Researcher: The target is RuvA from Bacillota, a subunit of the Holliday junction branch migration complex. The site is a largely helical surface with an adjoining loop, and the binder is a nanobody.

Target sequence: MYAYIRGKVVSRQTDFIILDNQGIGYKIQAAPALLERFPGRGEEAVIHTHFYVREDTQALFGFPSAEELNMFELLLTVSGIGPKVASAIVGAMSPSHFALAVITGDIKTLTGIRGIGRKGAERMILELRDKLKGTDVPAASAGGSFADAIGTGSQSEAINALMVLGYSGSEAAKAVTAVYTPECGLEDLIRQALRHLSR

Starting nanobody: EVQLQESGGGLVQAGGSLRLSCAASGSISGSILMGWYRQAPGKQREVVAVIILFTLELYVDSVKGRFTISRDNAKNTVYLQMNSLKPEDTAVYYCNVRLYPGGVTNEWGKGTLVTVSS

A model of the two together, with the target as the first chain:
């Protein structure tokens, strides 16, 4: 319904901001970290909004950028993620950092967010990677077109070897990337990546 | 359904620059993936540059530092700025956009030919 709201900042609280647009005060929910990025009281702001409507809830959620709004709306499509959790995720990490966590399968980074457990993070990664699937970008695993875009050769072979040994494509890709040097032979690369995975 | 049209290709000398455009028939502001791909004669189509989940930019190593992907949501257009072109960059260049919700993947267009002469 509302793509954005332009208005004067009347009030900034811990988890919402009020914009006055020509005599209408819009109460807009936002994560505390995002609220710090809006202008101060008396200044004009443009806030990107999502109008969330359910039987028992009507609220505007606000973001400093269209990219953060898009991230929020994408997160709402994930099973078990409501608007408060989605807003918290957007407040806790940049869209770029979030995208990297999804494509690499970085469960640990996602579980660092309040309200996200291991199973929730796993479900989030699985569902969002599925949405990245298309005829031209194989986003079903960390080793697909992203491996081709990032690196080739001995890294791909090491990743495949780790997958044969029972590691996921994302675990393998993260470990290989973490230890890779141009001087490594394939056997040494695999051995160092296995040590990385063992901690 | 969103349709894509590539343009901006041509013949250029090595070291030159081109800017490719991909005009979409509808909004791309909600795209979860947008990218440029290329296919040289007798080779498989490969990724060149992508924007993933709104902001993450990834480039194939051979073009990193020389090519820049960008977008203009107001014009529903994705760009590829290609600098310091090399003969090995010669290919037909294609764009792709994936939107959510409702996902819009069009057919690969005819693309735009880039020829880099030595």
């Amino acid at each position: 319904m509302y793509a954005y709201i332009r208005g004067k900042v009347v009030s900034r609280q811990t988890d919402f901001i009020i914009l006055d647009n020509q005599g209408i005060g819009y109460k807009i929910q936002a994560a505390p970290a995002l609220l710090e990025r809006f202008p101060g009281r008396g200044e004009e702001a443009v806030i990107h909004t999502h109008f969330y409507v359910r039987e028992d809830t009507q609220a505007l959620f606000g973001f400093p950028s269209a990219e953060e709004l898009n991230m929020f709306e994408l997160l709402l499509t994930v099973s078990g993620i409501g608007p408060k959790v989605a807003s918290a995720i957007v407040g806790a990490m940049s869209p770029s950092h979030f995208a990297l966590a999804v494509i690499t399968g970085d469960i640990k980074t996602l579980t660092g967010i309040r309200g996200i457990g291991r199973k929730g993070a796993e479900r989030m990664i699985l569902e969002l990677r599925d949405k990245l699937k298309g005829t031209d970008v194989p986003a079903a695993s960390a080793g697909g077109s992203f491996a081709d875009a990032i690196g080739t050769g001995s890294q791909s072979e090491a990743i495949n070897a780790l997958m044969v040994l029972g590691y996921s494509g994302s675990e393998a890709a993260k470990a290989v990337t973490a230890v890779y040097t141009p001087e490594c032979g394939l056997e040494d690369l695999i051995r160092q990546a296995l040590r990385h995975l063992s901690r | 359904e969103v349709q894509l049209q590539e343009s901006g290709g041509g013949l250029v000398q090595a070291g030159g620059s081109l800017r490719l455009s991909c005009a979409a028939s509808g909004s791309i502001s909600g795209s979860i993936l947008m990218g440029w791909y290329r296919q040289a004669p007798g080779k498989q189509r490969e990724v060149v540059a992508v924007i993933i989940l709104f902001t993450l930019e990834l480039y194939v190593d051979s073009v990193k530092g020389r090519f820049t992907i960008s977008r203009d949501n107001a014009k529903n257009t994705v760009y590829l700025q290609m600098n310091s072109l090399k003969p090995e960059d010669t290919a037909v260049y294609y764009c792709n956009v994936r939107l959510y919700p409702g996902g819009v993947t069009n057919e690969w267009g005819k693309g735009t030919l880039v020829t880099v002469s030595s």

Modeller: Every structure and outcome here is computed, not measured. Numbering is sequential along each chain. Mutations are in the nanobody, and the residues they touch are the target's.

Researcher: The first candidate has S29L, I32G, I52L and L53I. S29 grazes N70, I32 touches L74, K131 and L132, I52 meets I103 and L132, and L53 meets A99, V102 and L132. Is recognition compromised?

Modeller: Yes, predicted recognition is compromised, and no reliable pose emerges. Removing the side chain at 32 may leave a hydrophobic gap, though no mutation is isolated.

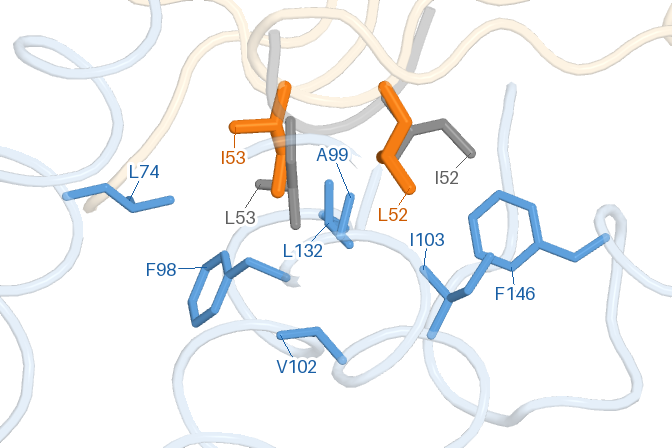
L53I and I52L are overlaid on the earlier pose, with old side chains gray, new ones orange and target residues, including A99, I103 and L132, blue. The close-ups each come from a single predicted structure, whose polar contacts are dashed; a bond that most other predictions lack is treated as absent in the text.

Researcher: Does a variant with S29R and L56I show enhanced affinity over the start? S29 is beside N70, and L56 rests on A99 and L100.

Modeller: Yes, predicted affinity is enhanced, and both mutations carry forward. In a shifted pose, R29's backbone hydrogen-bonds to N70, while I56 and nanobody L53 both add I103. Fuller hydrophobic coverage probably helps.

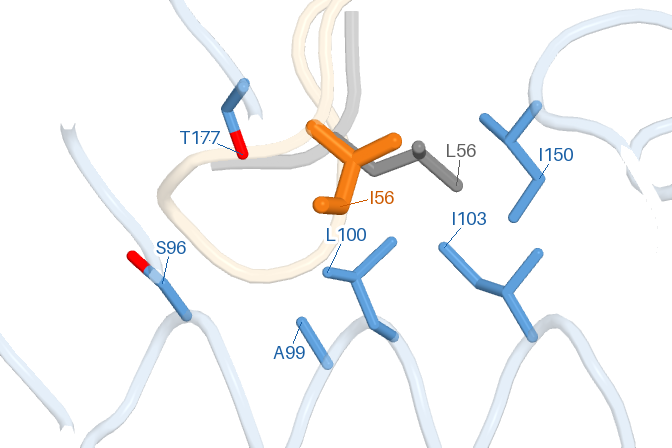
L56I is shown by target A99, L100 and I103, with the old binder overlaid on the new pose.

Researcher: Do R29L, G30A and T105L improve recognition? R29 bonds to N70; the others lack steady contacts.

Modeller: No, modelled recognition worsens. L29 keeps the backbone bond and reaches A66, A30 brushes N70, and L105 stays free. These contacts don't explain the decline.

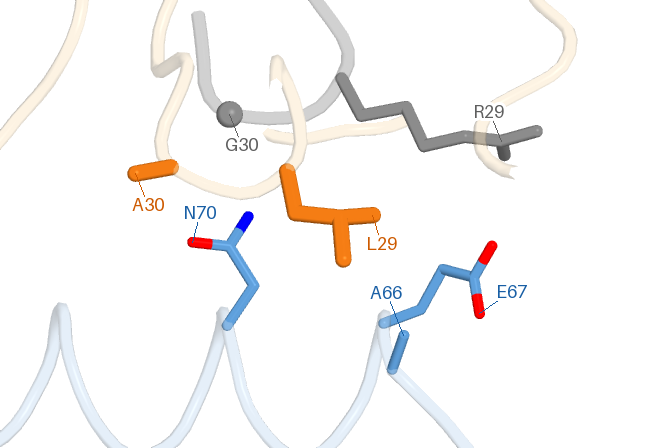
R29L and G30A appear beside target A66, E67 and N70.

Researcher: Do L33Y, E57I and Y100F compromise recognition? L33 skims L132 and V137, E57 has no steady partner, and Y100 touches L74, T77 and K131, hydrogen-bonding to the last.

Modeller: No, predicted recognition improves, and all three are kept. Y33 lies against T135 and D136, bonding to the latter's backbone, and nanobody Y37 also bonds to D136. I57 pairs backbones with G151, and F100 covers E73, L74 and T77. Anchoring the loop through tyrosine hydroxyls may contribute.

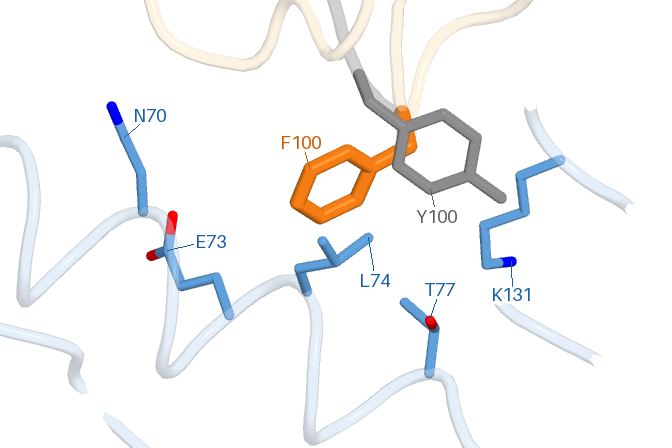
Y100F is drawn with target E73, L74, T77 and K131.

Researcher: Take L53G, T55I, I56N and Y59F. L53 touches A99, V102, I103 and L132; T55, P95 and S96; I56, A99 and I103. Y59 grazes P138 and A149. Is affinity enhanced over the best design so far?

Modeller: No, predicted affinity is greatly diminished, with no dependable pose. Glycine and polar asparagine probably serve the hydrophobic patch poorly.

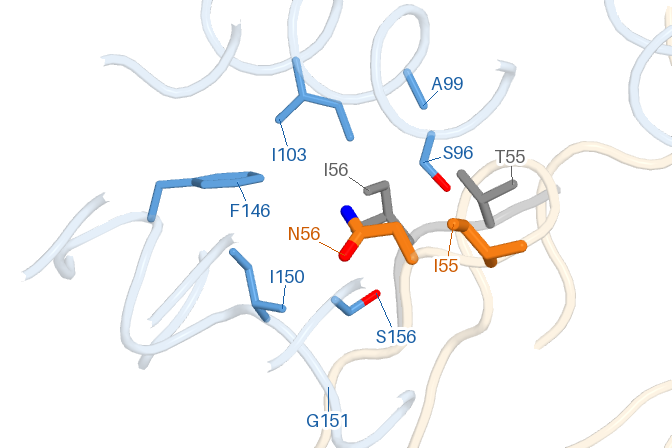
I56N and T55I are overlaid on the earlier pose near target S96, A99 and I103.

Researcher: Does Y59F paired with F54L improve recognition? F54 rests on N70 and L74.

Modeller: No, computed recognition worsens. L54 adds M71 and F59 brushes P138, but the pose shifts and nanobody F100 trades E73 and L74 for K131. That rearrangement may be the cost.

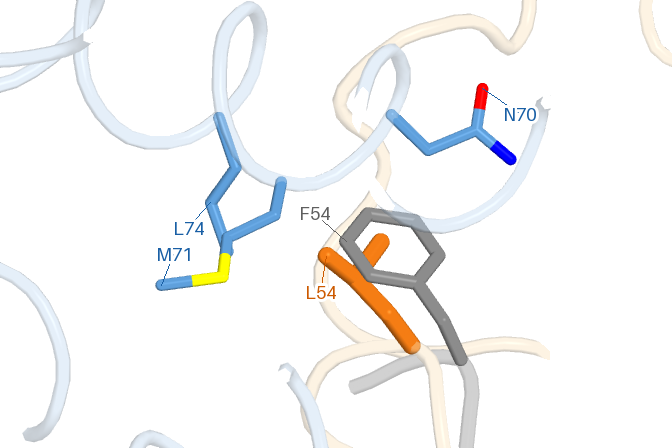
F54L appears with target N70, M71 and L74.

Researcher: Do Y33L, F54P and L58K compromise recognition? Y33 holds T135 and D136, F54 meets N70 and L74, and L58 touches V137, P138, A149 and I150.

Modeller: Yes, severely, in a prediction that yields no trustworthy pose. Proline may distort CDR2, lysine brings charge among nonpolar residues, and leucine lacks tyrosine's hydroxyl.

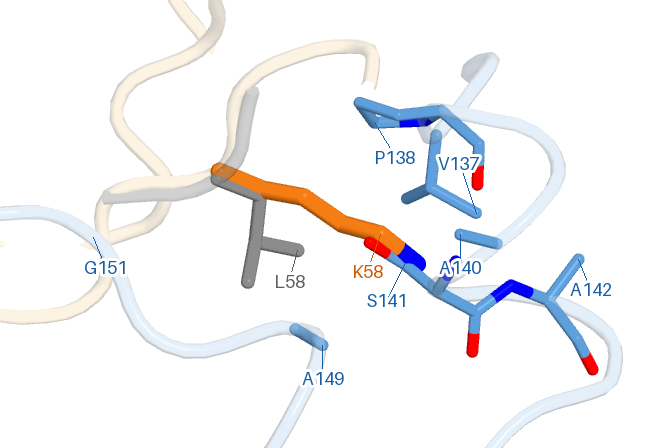
L58K is overlaid on the earlier pose near target V137, P138 and A149.

Researcher: Do V50Y and R98M enhance affinity? V50 sits against P138, while R98 touches T135 and hydrogen-bonds to the backbones of K131 and K133.

Modeller: No, expected affinity falls sharply, and the placement is uncertain. Methionine cannot donate arginine's hydrogen bonds, and tyrosine may crowd P138.

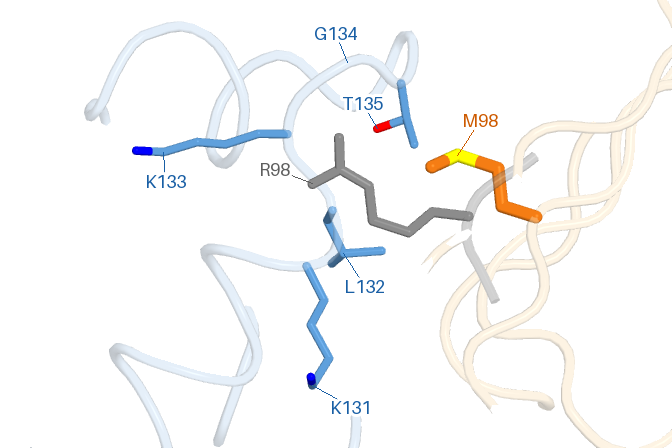
R98M is shown with target K131, K133 and T135.

Researcher: Consider R29K, F54Y, T55F and Y59L. R29 now bonds to N70 and salt-bridges E73, F54 meets N70 and L74, T55 meets P95 and S96, and Y59 skims P138 and A149. Does recognition improve?

Modeller: No, predicted recognition is far worse. The pose moves, K29 loses the salt bridge and Y54 loses L74, although F55 adds E67 and L59 still grazes P138. Extra bulk at 54 and 55 may displace the nanobody.

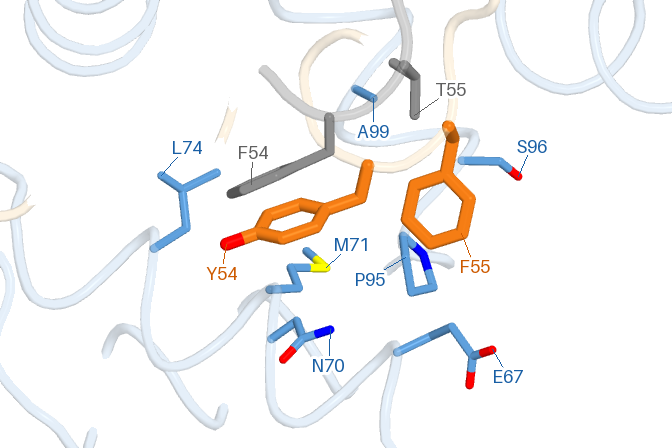
T55F and F54Y appear near target E67, N70, P95 and S96.

Researcher: Do I52F, L53A and R98V compromise recognition? I52 and L53 share I103 and L132, and R98 holds the K131 and K133 backbones.

Modeller: Yes, modelled recognition suffers greatly, without a settled pose. Crowding at 52, a cavity at 53 and lost hydrogen bonds at 98 are all plausible causes.

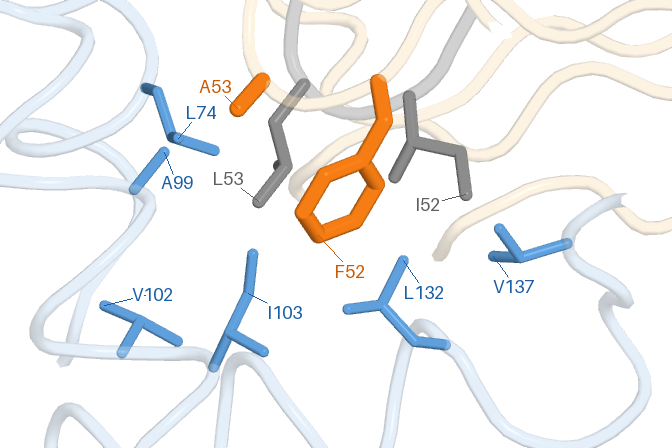
L53A and I52F are drawn with target V102, I103 and L132.

Researcher: Does a candidate with G30R, L53I, Y59F and P101G show enhanced affinity? G30 and P101 lack steady contacts, L53 touches A99, V102, I103 and L132, and Y59 brushes P138 and A149.

Modeller: Yes, predicted affinity is greatly enhanced, making this the best design so far. R30 salt-bridges E73, I53 exchanges I103 for F98, F59 grazes P138, and G101 stays free. Nanobody Y33 gains L132 and nanobody V104 gains K131. Charge pairing and a closer hydrophobic fit are likely contributors, though neither is isolated.

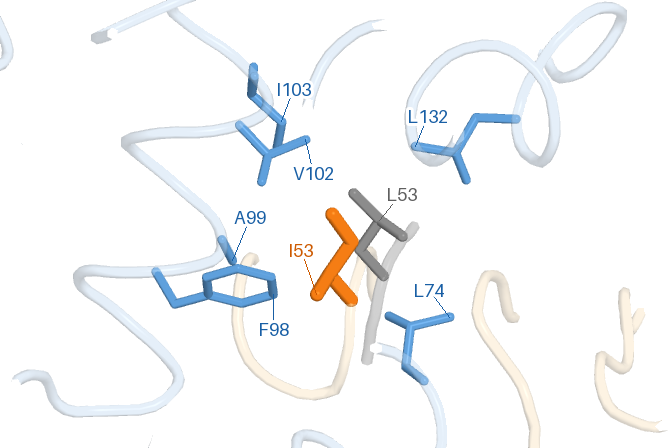
L53I appears among target F98, A99, V102, I103 and L132.

Researcher: Do the reversions R29S and F100Y improve recognition? R29 engages N70 and E73; F100 covers E73, L74 and T77.

Modeller: No, computed recognition worsens. S29 only skims N70, Y100 loses E73, and nanobody R30 loses its salt bridge too. Releasing E73 is the likely cost.

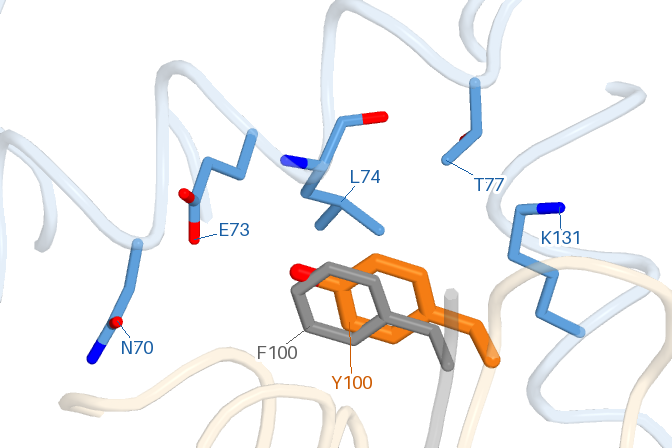
F100Y is shown beside target E73, L74 and T77.

Researcher: Do F54R, T55S and I57L compromise recognition? F54 touches N70, M71 and L74, T55 meets P95 and S96, and I57 now has no steady partner.

Modeller: Yes, predicted recognition is badly compromised, with no reliable placement. Charged arginine probably suits the nonpolar M71 and L74 poorly.

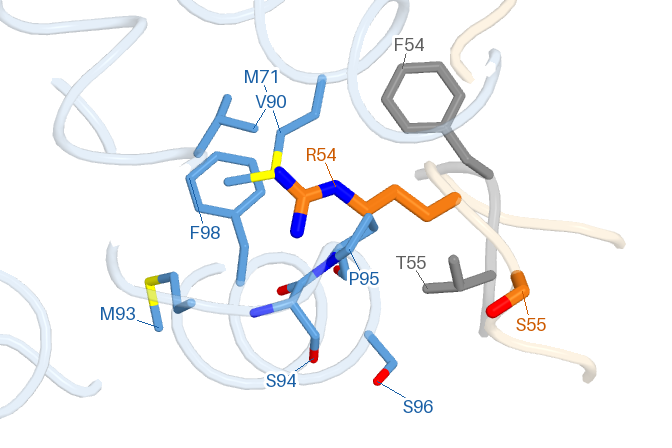
F54R and T55S are overlaid on the earlier pose near target M71, P95 and S96.

Researcher: Do V50W and F100I enhance affinity? V50 meets P138, and F100 meets E73, L74 and T77.

Modeller: No, expected affinity is much diminished. W50 keeps P138, but the pose shifts, I100 loses E73, and nanobody Y33 and Y37 release the D136 backbone. As with tyrosine there, a large ring at 50 may push the loop away.

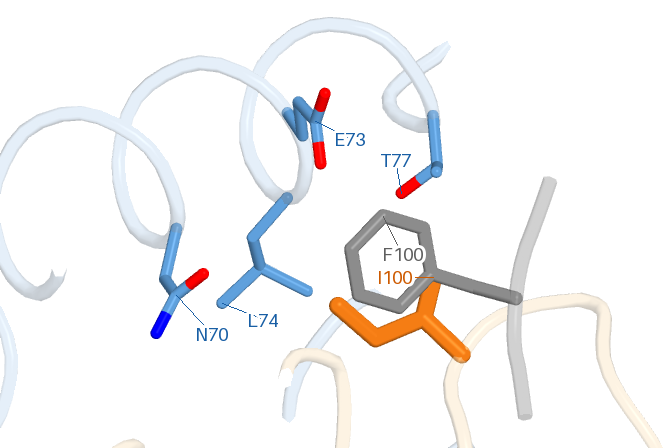
F100I appears with target E73, L74 and T77.

Researcher: Do I32L, I53F, F54L and R98L improve recognition? I32 touches L74, K131 and L132; I53, F98, A99, V102 and L132; F54, N70, M71 and L74. R98 bonds to K131 and K133.

Modeller: No, modelled recognition worsens greatly. In a shifted pose, L32 keeps only K131, F53 swaps target F98 for L74, L54 meets E67 and N70, and L98 touches only L132. Disturbed packing and lost hydrogen bonds probably combine.

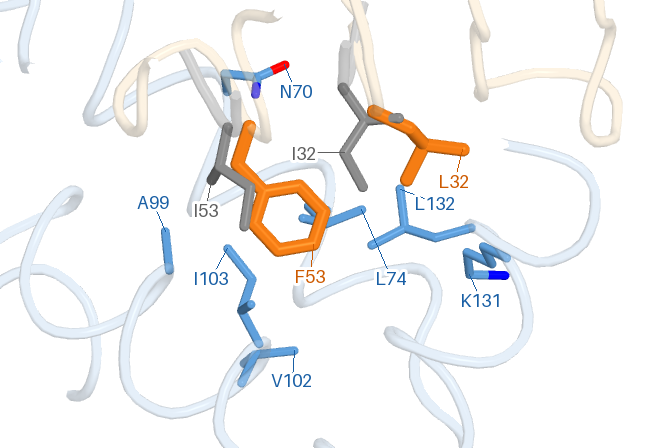
I53F and I32L are drawn with target L74, V102, K131 and L132.

Researcher: Do Y33G, F54R, T55L and F59L compromise recognition? Y33 holds L132, T135 and D136, F54 covers N70, M71 and L74, T55 meets P95 and S96, and F59 grazes P138.

Modeller: Yes, predicted recognition drops steeply, leaving no credible pose. Losing the ring at 33 and again putting charge at 54 may both hurt.

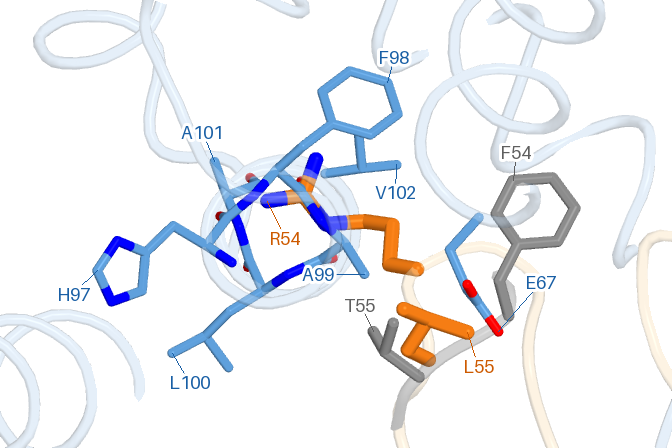
F54R and T55L are overlaid on the earlier pose near target E67, F98 and A99.

Researcher: Do Y33L, L58F, F59W and R98K enhance affinity? Y33 bonds to D136, L58 rests on P138, F59 skims it, and R98 bonds to K131 and K133.

Modeller: No, predicted affinity is comparable, so these are not kept. The pose shifts, and L33 and nanobody Y37 lose D136. However, F58 reaches V137, G144 and F146, W59 pairs backbones with S145, and K98 bonds to the L132 and K133 backbones. The gains seem to offset the losses.

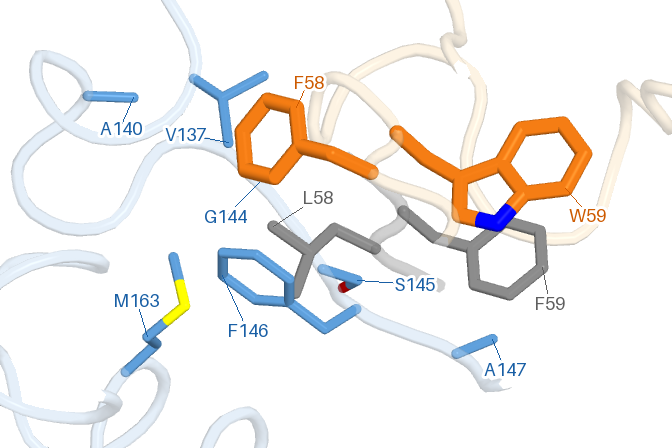
L58F and F59W appear near target V137, G144, S145 and F146.

Researcher: Do R30N and I53L improve recognition? R30 salt-bridges E73, and I53 touches F98, A99, V102 and L132.

Modeller: No, computed recognition worsens. N30 has no steady contact, and L53 returns from target F98 to I103. This suggests that R30, I53 or both contribute to the earlier gain.

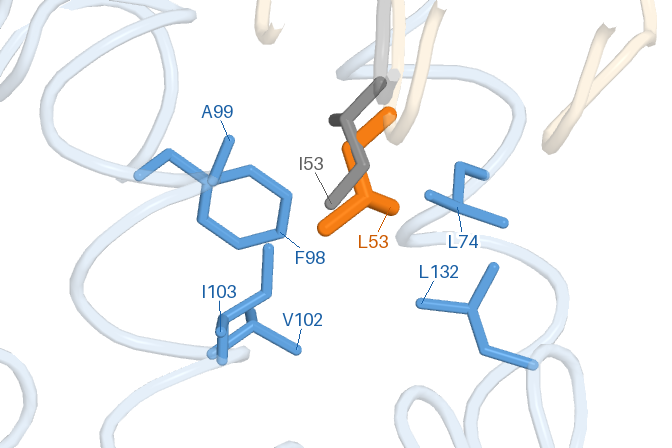
I53L is shown among target F98, V102, I103 and L132.

Researcher: Which design is best overall?

Modeller: The one carrying S29R, G30R, L33Y, L53I, L56I, E57I, Y59F, Y100F and P101G. It is predicted to bind far better than the start, with a confidently modelled interface.

Final sequence: EVQLQESGGGLVQAGGSLRLSCAASGSIRRSIYMGWYRQAPGKQREVVAVIIIFTIILFVDSVKGRFTISRDNAKNTVYLQMNSLKPEDTAVYYCNVRLFGGGVTNEWGKGTLVTVSS

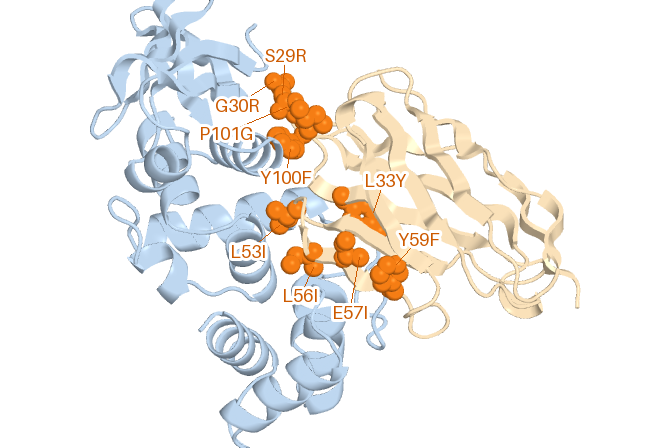
The whole final complex shows the target in pale blue, the binder in pale orange and side chains that differ from the start as orange spheres.

Researcher: What does this target want from a binder?

Modeller: The predictions favor a hydrophobic centre, with isoleucines at nanobody 32, 52, 53 and 56 covering target L74, L132 and the helix from F98 to I103. Phenylalanines at 54 and 100 flank target L74, and a small threonine at 55 meets P95 and S96.

Around that centre, they favor arginines at 29 and 30 facing target E73, and a long hydrogen-bond donor at 98 for the backbone around K133. Tyrosines at 33 and 37 hold target D136, though contacts farther along the target chain may substitute.

They disfavor large rings at 50, tiny side chains at 32 or 53, replacement of F54, and nonpolar residues at 98. Because the mutations come in groups, each single-position preference remains an inference.